# Mutating a helical minibinder against an anti-sigma factor antagonist

The target, an anti-sigma factor antagonist from Actinomycetota: MARQVQSQPGEHELRARSARRATHAGGGPLEEQREAAAGATSAADSTNCEINERWVDRNVVVSVAGVVDMLTAPQLEQAIRAGLAKEPAGLVVDFSAVEFLASAGMGILVAIHDELSSGVTFCVVAEGPATSRPLKLLGIADIIPLYASVDEALAALSA

The starting 68-residue minibinder: SREREEIIEFFKGDIEKTVSYLRREKLESEETYRKTFAELAASFRALGLSDEEIDYLRKYFLKVVSQQ

Structure prediction before any mutation:
């Protein structure tokens, strides 16, 4: 049984929530710093990270753009867990537009992987020195499948 | 081990960027530093660092925050 609305608005709502998440997920020191540094209203200009959810057949792709650090990592975690709650066959975390991936983001990937006990296939798309390099260096690519593109990840999930 | 050293250098870089951000935003209290490193340490542990490595990185964090 689906846990929540699986209607088309859910995907648009996730995007809108990501754009405004700095005002909702706040409470940490880095969250306060982002708000102060930006000098802009939190409603219009609060995101250093944009997260989108889309579906390809029974697989969900969580695409991330910008910076994944301690300030934005909670938004990433919430997006992945929201996707998993919809019981996909597979979930792809797409870092192809990520400019910087800090330890907080990578820690979330490992935590999610360790919690998955069922048949959900969890994998990551990353290519380049900001993303695939640290993932390989830290051995994460040895336990979580890593693909160079979303198309390759989706092809592997279909096999 | 050289790979281990490279991993530690990556985390040192993560610390340096985090402290630089805190300074730019003038969030330089001991409470903020303690909470910030606690969050970093949780990530380091999730990424497989040992207690000794995390303690080394804690000392490095304190060194970086003391450099004004």
């Amino acid at each position: 049984m689906a846990r929540q609305v699986q209607s088309q608005p859910g995907e648009h709502e996730l995007r809108a929530r990501s754009a405004r998440r700095a005002t909702h997920a706040g409470g940490g020191p880095l969250e306060e710093q982002r708000e102060a540094a930006a000098g802009a209203t939190s409603a219009a200009d609060s995101t250093n990270c944009e997260i989108n959810e889309r579906w390809v057949d029974r697989n969900v792709v969580v695409s991330v753009a910008g910076v994944v650090d301690m300030l934005t990592a909670p938004q990433l975690e919430q997006a992945i867990r929201a996707g998993l709650a919809k019981e996909p066959a597979g979930l792809v975390v797409d870092f192809s537009a990520v400019e910087f991936l800090a330890s907080a983001g990578m820690g979330i990937l490992v935590a999610i992987h360790d919690e998955l006990s069922s048949g959900v296939t969890f994998c990551v798309v990353a290519e380049g020195p900001a993303t695939s390099r640290p993932l390989k260096l830290l051995g994460i690519a040895d336990i979580i499948p890593l693909y160079a593109s979303v198309d390759e990840a989706l092809a592997a999930l279909s096999a | 081990s050289r790979e281990r050293e490279e991993i530690i250098e990556f985390f040192k870089g993560d610390i340096e960027k985090t402290v630089s951000y805190l300074r730019r935003e003038k969030l330089e209290s001991e409470e903020t530093y303690r909470k910030t490193f606690a969050e970093l340490a949780a990530s380091f542990r999730a990424l497989g660092l040992s207690d000794e490595e995390i303690d080394y990185l804690r000392k490095y964090f304190l060194k970086v925050v003391s450099q004004q």

The site combined a largely hydrophobic helical surface (target Met106, Gly107, Pro134, Leu137 and Leu138) with polar Ser103 and the loop residues Met70 and Phe100. The binder covered it with two helices, and binder Glu6 formed a salt bridge with target Arg133.

All structures and outcomes here were computed, and none was measured experimentally. Each round mutated the working design, meaning the best so far, and was compared with it.

## 1. Phe10Tyr + Phe44Tyr

Binder Phe10, in the first helix, touched target Met106, Pro134 and Leu138, while Phe44, in the second, touched Ser103. The predicted call was reduced binding, and the pair was dropped. Tyr10 hydrogen-bonded to the backbone of target Leu101 and Ser103 but lost Leu138, and Tyr44 stayed against Ser103. This round alone could not separate their effects.

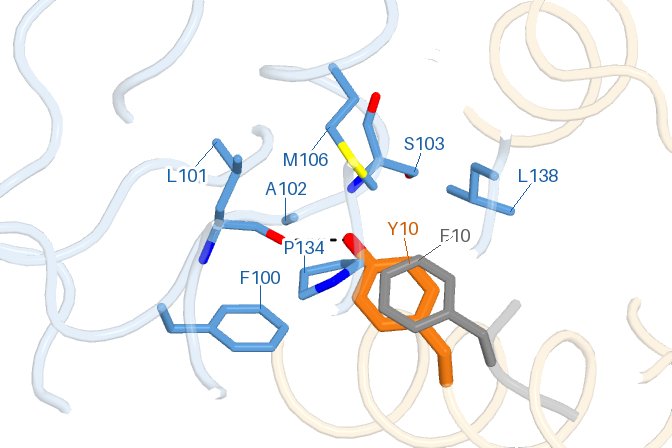
Phe10Tyr near target Leu101, Ser103 and Met106, with the old side chain gray, the new one orange and target residues blue. These views use one predicted model apiece and draw its polar contacts as dashes; the text counts only contacts that most of the models share.

## 2. Phe11Tyr

Binder Phe11 lay against target Ser103 and Leu138. As modeled, tyrosine appeared to impair binding, so phenylalanine stayed. The ring kept both partners but the binder shifted, perhaps because the added hydroxyl was hard to accommodate.

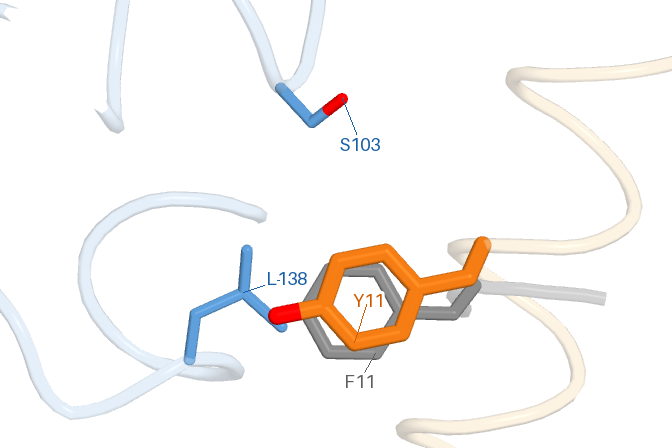
Phe11Tyr beside target Ser103 and Leu138.

## 3. Glu25Tyr

Binder Glu25, late in the first helix, had no consistent target contact. The model suggested that tyrosine lowered affinity, and it was discarded. Tyr25 hydrogen-bonded to target Asn48, outside the original site, and the accompanying shift may have cost more than that bond supplied.

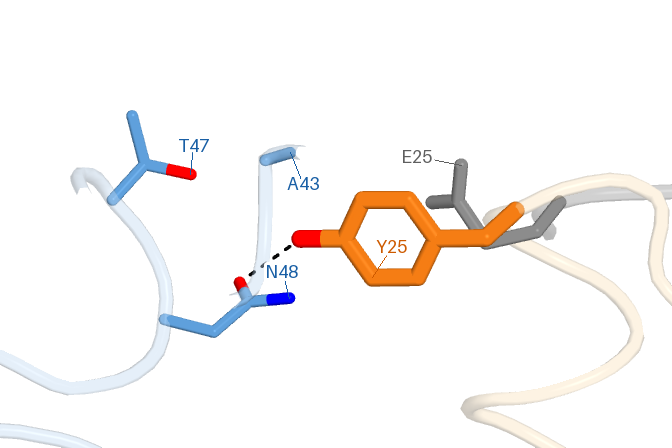
Glu25Tyr near target Thr47 and Asn48, with the old binder overlaid on the new pose.

## 4. Leu47Thr

Binder Leu47, in the second helix, rested on target Ser103, Met106 and Gly107. The prediction for threonine was weaker binding, so leucine remained. Thr47 met target Met106, Leu138 and Ile140 in an altered pose. Its shorter, more polar side chain probably filled this hydrophobic patch less well.

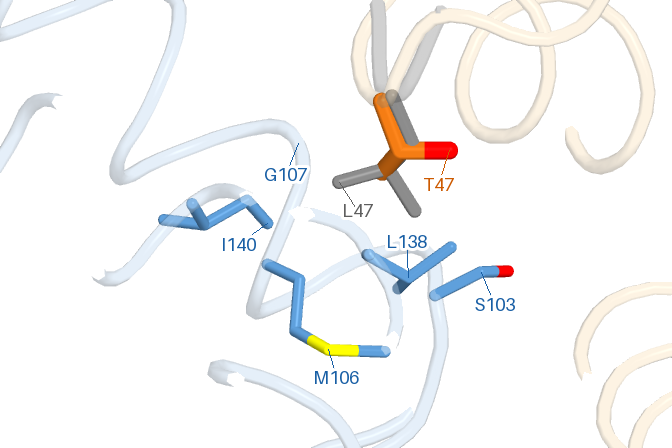
Leu47Thr among target Met106, Leu138 and Ile140, with the old binder overlaid on the new pose.

## 5. Leu47Gly

Glycine removed the binder side chain that touched target Ser103, Met106 and Gly107. In the model it appeared to impair binding severely, and it was dropped. No reliable pose emerged. Lost hydrophobic bulk and a more flexible helix were both plausible causes.

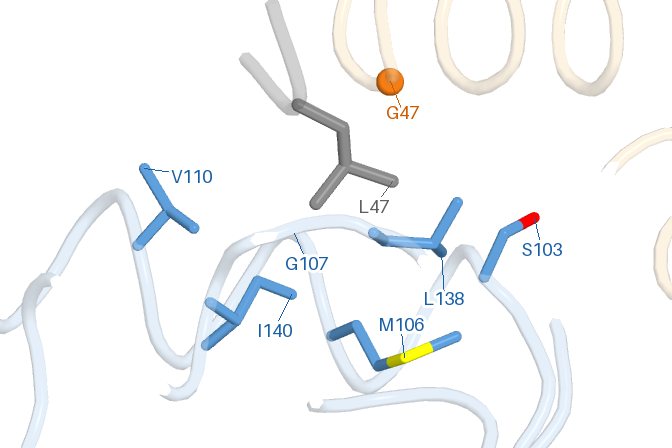
Leu47Gly with target Met106, Val110 and Leu138.

## 6. Leu47Glu

Glutamate placed a charge where binder Leu47 met target Ser103, Met106 and Gly107. The model suggested far lower affinity, so leucine stayed. The binder could not be placed with confidence, possibly because burying a carboxylate among nonpolar residues is costly.

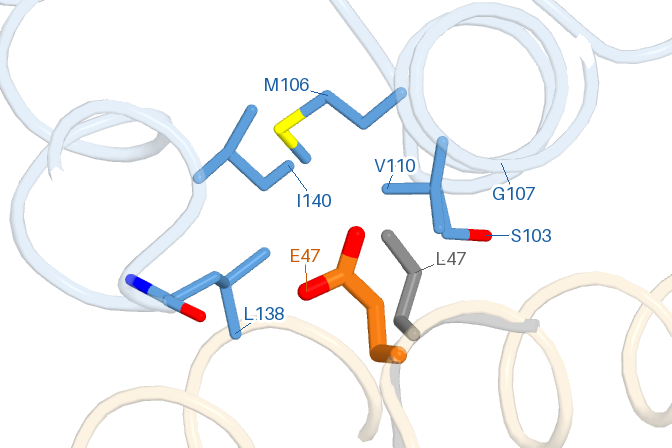
Leu47Glu laid onto the earlier pose, near target Met106, Leu138 and Ile140.

## 7. Phe10Tyr

Binder Phe10, which touched target Met106, Pro134 and Leu138, was now mutated alone. The predicted call was enhanced binding, and Tyr10 entered the working design. It contacted target Phe100, Met106 and Pro134 and hydrogen-bonded to the backbone of Leu101 and Ala130, probably anchoring the ring between two loops. As the pose adjusted, binder Phe11 gained target Met106 and binder Asp14 gained Phe100. This implicated Phe44Tyr as the liability in round 1.

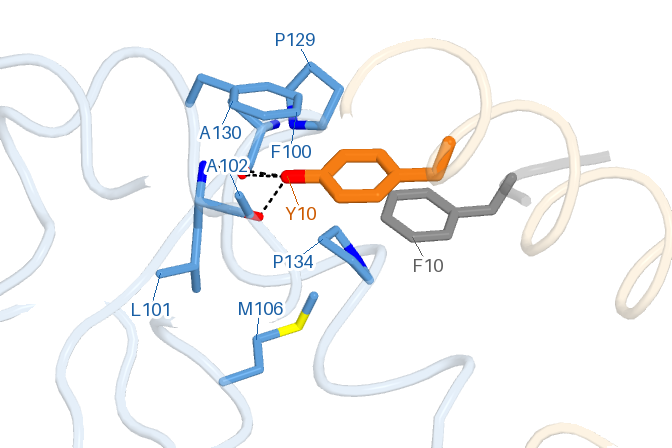
Phe10Tyr with target Phe100, Leu101, Ala130 and Pro134.

## 8. Leu40Val

Binder Leu40, in the second helix, leaned on target Met70. Valine appeared to weaken modeled binding and was not kept. It only grazed target Met70 and Ser103, suggesting that leucine's extra reach mattered.

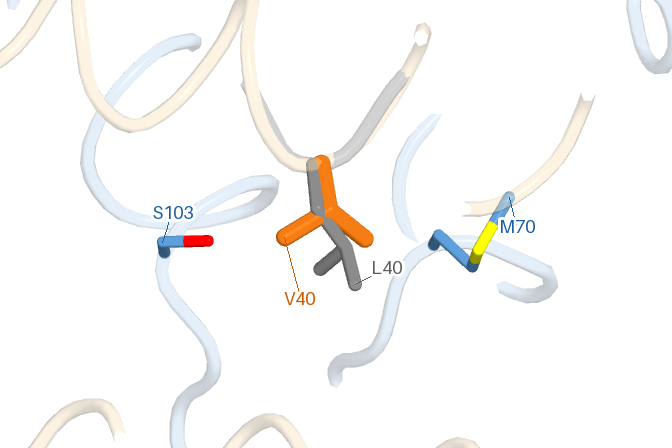
Leu40Val near target Met70 and Ser103, with the old binder overlaid on the new pose.

## 9. Ser43Ala

Binder Ser43 sat against target Ser103. The model put affinity lower with alanine, so it was rejected. Ala43 kept that contact, and binder Leu47 picked up target Gly107 as the pose moved. The contacts did not explain the loss, though a polar group may suit this spot.

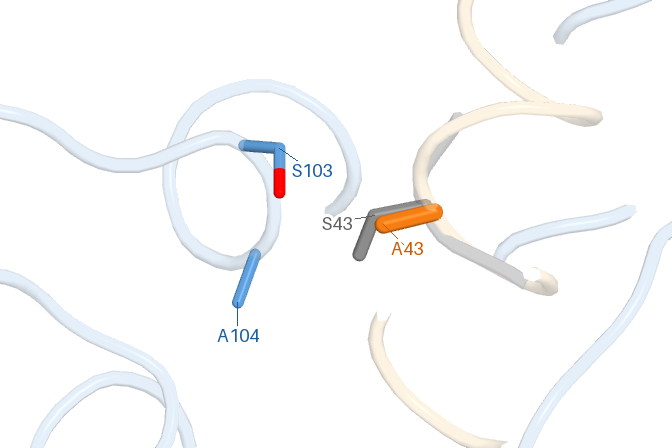
Ser43Ala beside target Ser103 and Ala104, with the old binder overlaid on the new pose.

## 10. Tyr21Ile

Binder Tyr21, in the first helix, touched the target's loop residue Leu71. The prediction for isoleucine was essentially unchanged binding, and tyrosine stayed. Ile21 reached target Asp69 as well as Leu71, so an aromatic ring seemed dispensable.

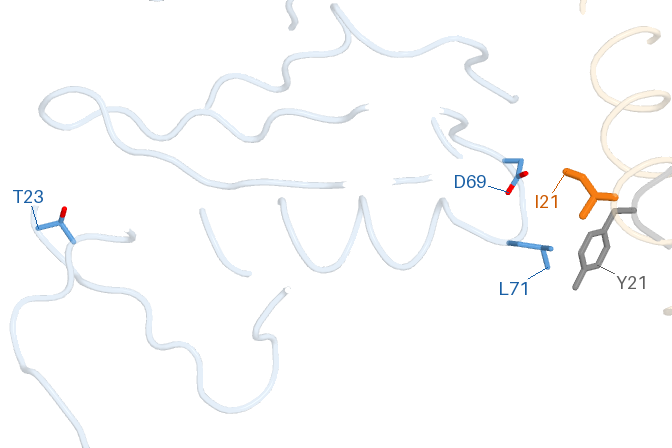
Tyr21Ile near target Asp69 and Leu71.

## 11. Ala46Leu

Binder Ala46, in the second helix, made no lasting target contact. As modeled, leucine appeared to enhance binding, and it was carried forward. Leu46 reached target Gly107 and Val110, likely covering nonpolar surface left accessible by glycine's lack of a side chain.

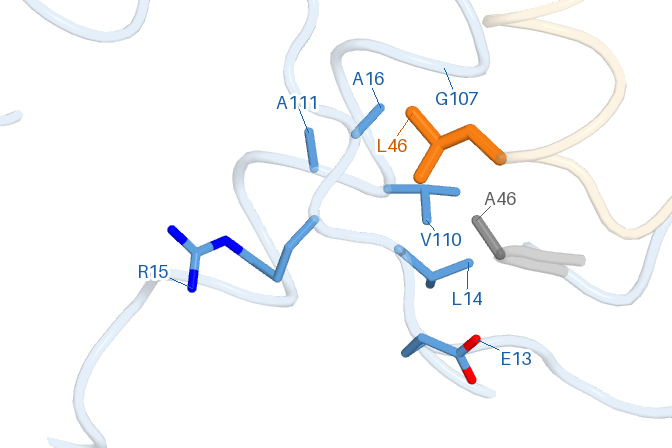
Ala46Leu with target Gly107, Val110 and Ala111.

## 12. Leu46Met

Binder Leu46 lay over target Gly107 and Val110. The model suggested that methionine left affinity about where it was, so leucine remained. Met46 kept Gly107 and traded Val110 for target Leu14, Arg17 and Ala111, apparently an even exchange.

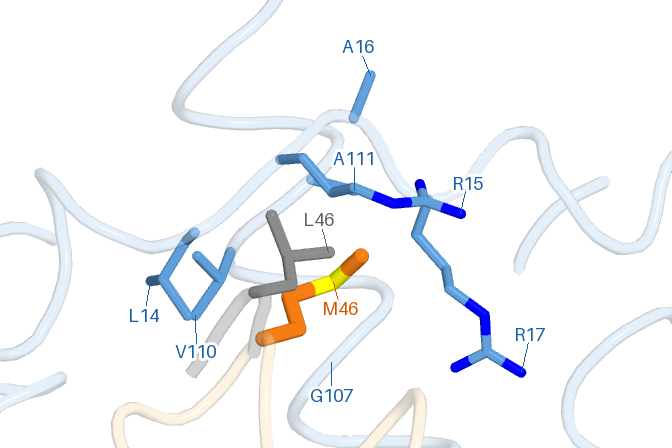
Leu46Met among target Leu14, Arg17, Gly107 and Ala111.

## 13. Gly13Glu + Ser43Asn

Binder Gly13 had no regular target partner, and Ser43 touched target Ser103. The predicted call was stronger binding, and both mutations were kept. Glu13 met target Phe100, while Asn43 stayed on Ser103. Replacing glycine may have steadied the first helix, and asparagine preserved polarity, but neither could be credited separately.

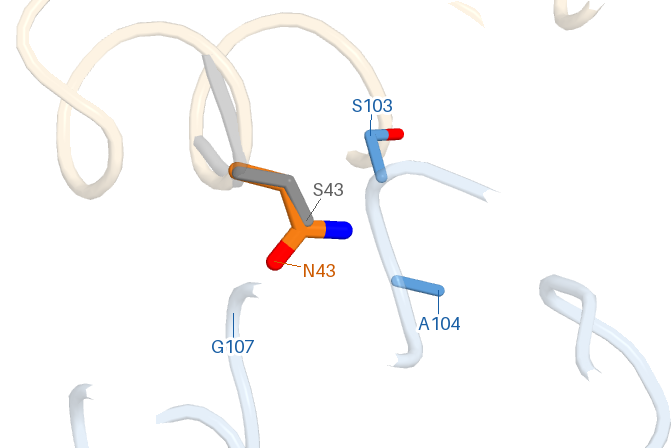
Ser43Asn near target Ser103 and Ala104, with the old binder overlaid on the new pose.

## 14. Glu3Ile

Binder Glu3, early in the first helix, touched target Leu137. Isoleucine appeared to impair modeled binding and was dropped. Although more hydrophobic, Ile3 held no consistent contact, perhaps because its branched side chain lacked the reach.

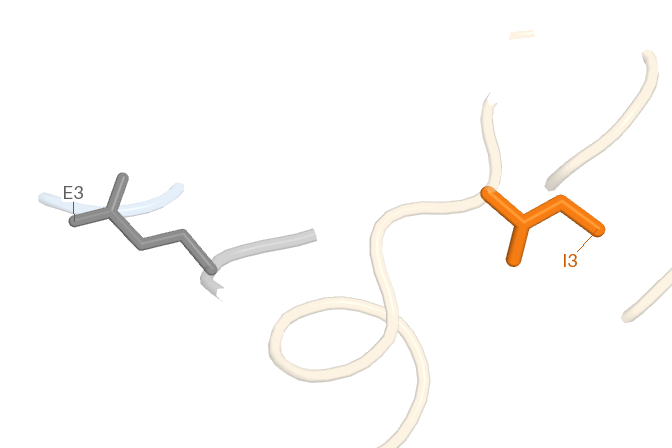
Glu3Ile, with the old binder overlaid on the new pose and no target residue close enough to draw.

## 15. Ile7Leu

Binder Ile7 nestled against target Leu137 and Leu138. The model suggested similar affinity with leucine, so isoleucine stayed. Leu7 kept both partners despite a shift, consistent with this patch accepting either hydrophobic shape.

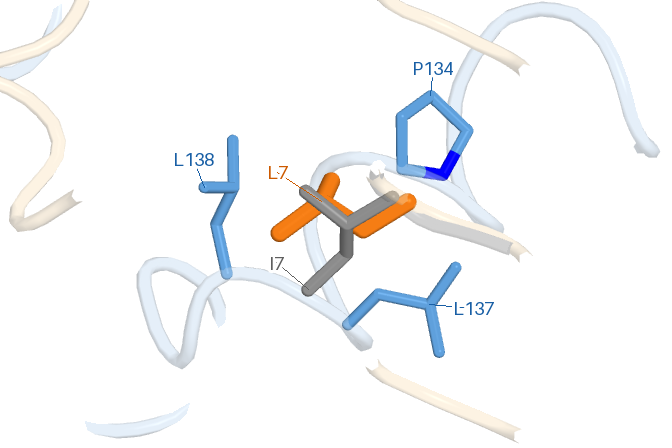
Ile7Leu beside target Leu137 and Leu138, with the old binder overlaid on the new pose.

## 16. Glu3Arg

Arginine reversed the charge of binder Glu3, next to target Leu137. The prediction was little change in binding, and glutamate remained. Arg3 kept the contact and hydrogen-bonded to Leu137's backbone, while binder Leu47 gained target Gly107. Given the isoleucine result, length seemed to matter more than charge here.

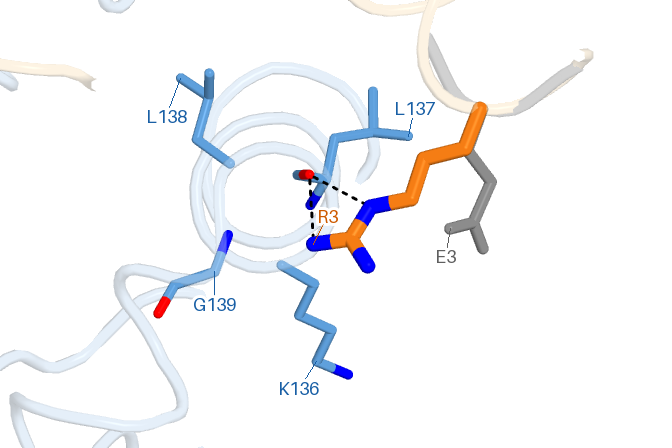
Glu3Arg near target Lys136 and Leu137, with the old binder overlaid on the new pose.

## 17. Leu47Phe

Binder Leu47 by now touched target Ser103, Met106 and Leu138. In the model, phenylalanine appeared to impair binding greatly, and it was rejected. Phe47 contacted target Met106, Val110, Leu138 and Ile140, but binder Tyr10 and Phe11 both lost Met106. Tyr10 also gained Leu138 and swapped its backbone hydrogen bond from target Ala130 to Ser103. The larger ring probably pushed the first helix out of its favored position.

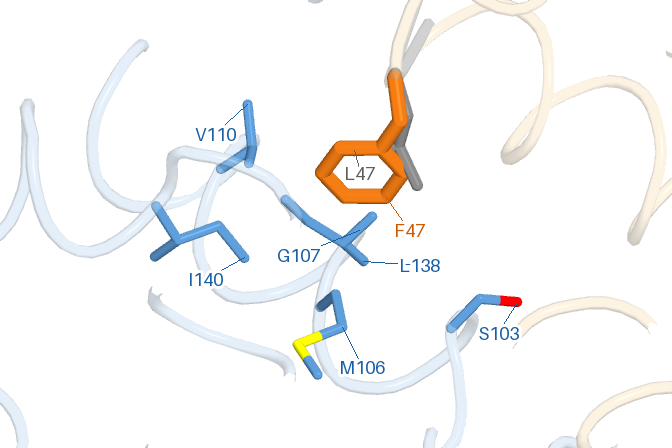
Leu47Phe among target Met106, Val110 and Ile140, with the old binder overlaid on the new pose.

## 18. Asp14Glu

Binder Asp14 touched target Phe100 and Ala102 and hydrogen-bonded to Ser103's backbone and side chain. The model suggested higher affinity with glutamate, which was kept. Glu14 preserved those interactions and also lay against Ser103, although binder Tyr10 lost target Met106 and Leu46 lost Val110. The extra methylene may have allowed better hydrogen-bond geometry.

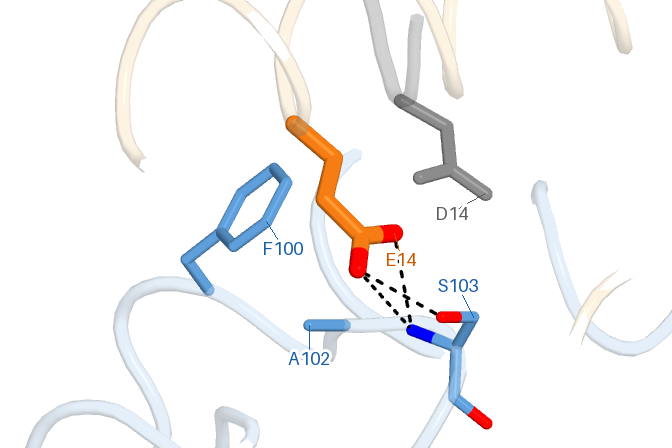
Asp14Glu with target Phe100, Ala102 and Ser103.

## The resulting design and what the target favored

The best design came from round 18 and carried Phe10Tyr + Gly13Glu + Asp14Glu + Ser43Asn + Ala46Leu. Its predicted binding was far better than the starting design's, with a confidently modeled interface.

Its sequence: SREREEIIEYFKEEIEKTVSYLRREKLESEETYRKTFAELAANFRLLGLSDEEIDYLRKYFLKVVSQQ

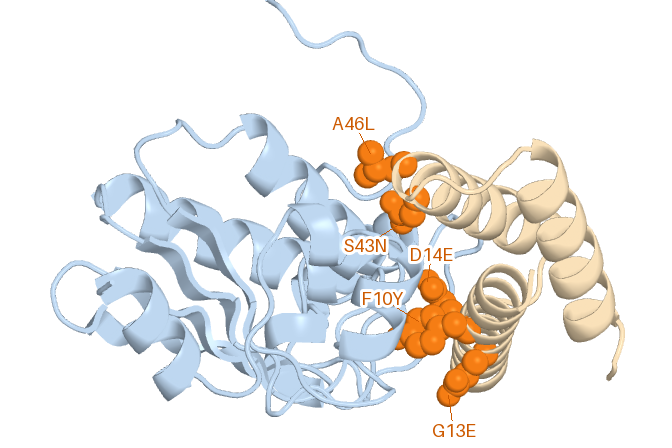
The final complex, with the target pale blue, the binder pale orange and side chains that differ from the start as orange spheres.

On the binder's first helix, the predictions favored tyrosine at 10 to bond with the backbone of target Leu101 and Ala130, and glutamate at 14 to engage Ser103. Phenylalanine at 11, isoleucine or leucine at 7 and a long side chain at 3 covered the patch around target Leu137 and Leu138.

On the second helix, they favored leucine at 40 against target Met70, and leucine or methionine at 46 over Gly107. A polar residue suited 43, with asparagine tested only alongside Glu13. Position 47 was especially demanding, since leucine beat smaller, charged and aromatic replacements alike.

The predictions argued against tyrosine at 11 or 25, and probably at 44, and against shortening Leu40. Added contacts did not reliably improve predicted binding, so each was best judged together with what the rest of the interface gave up.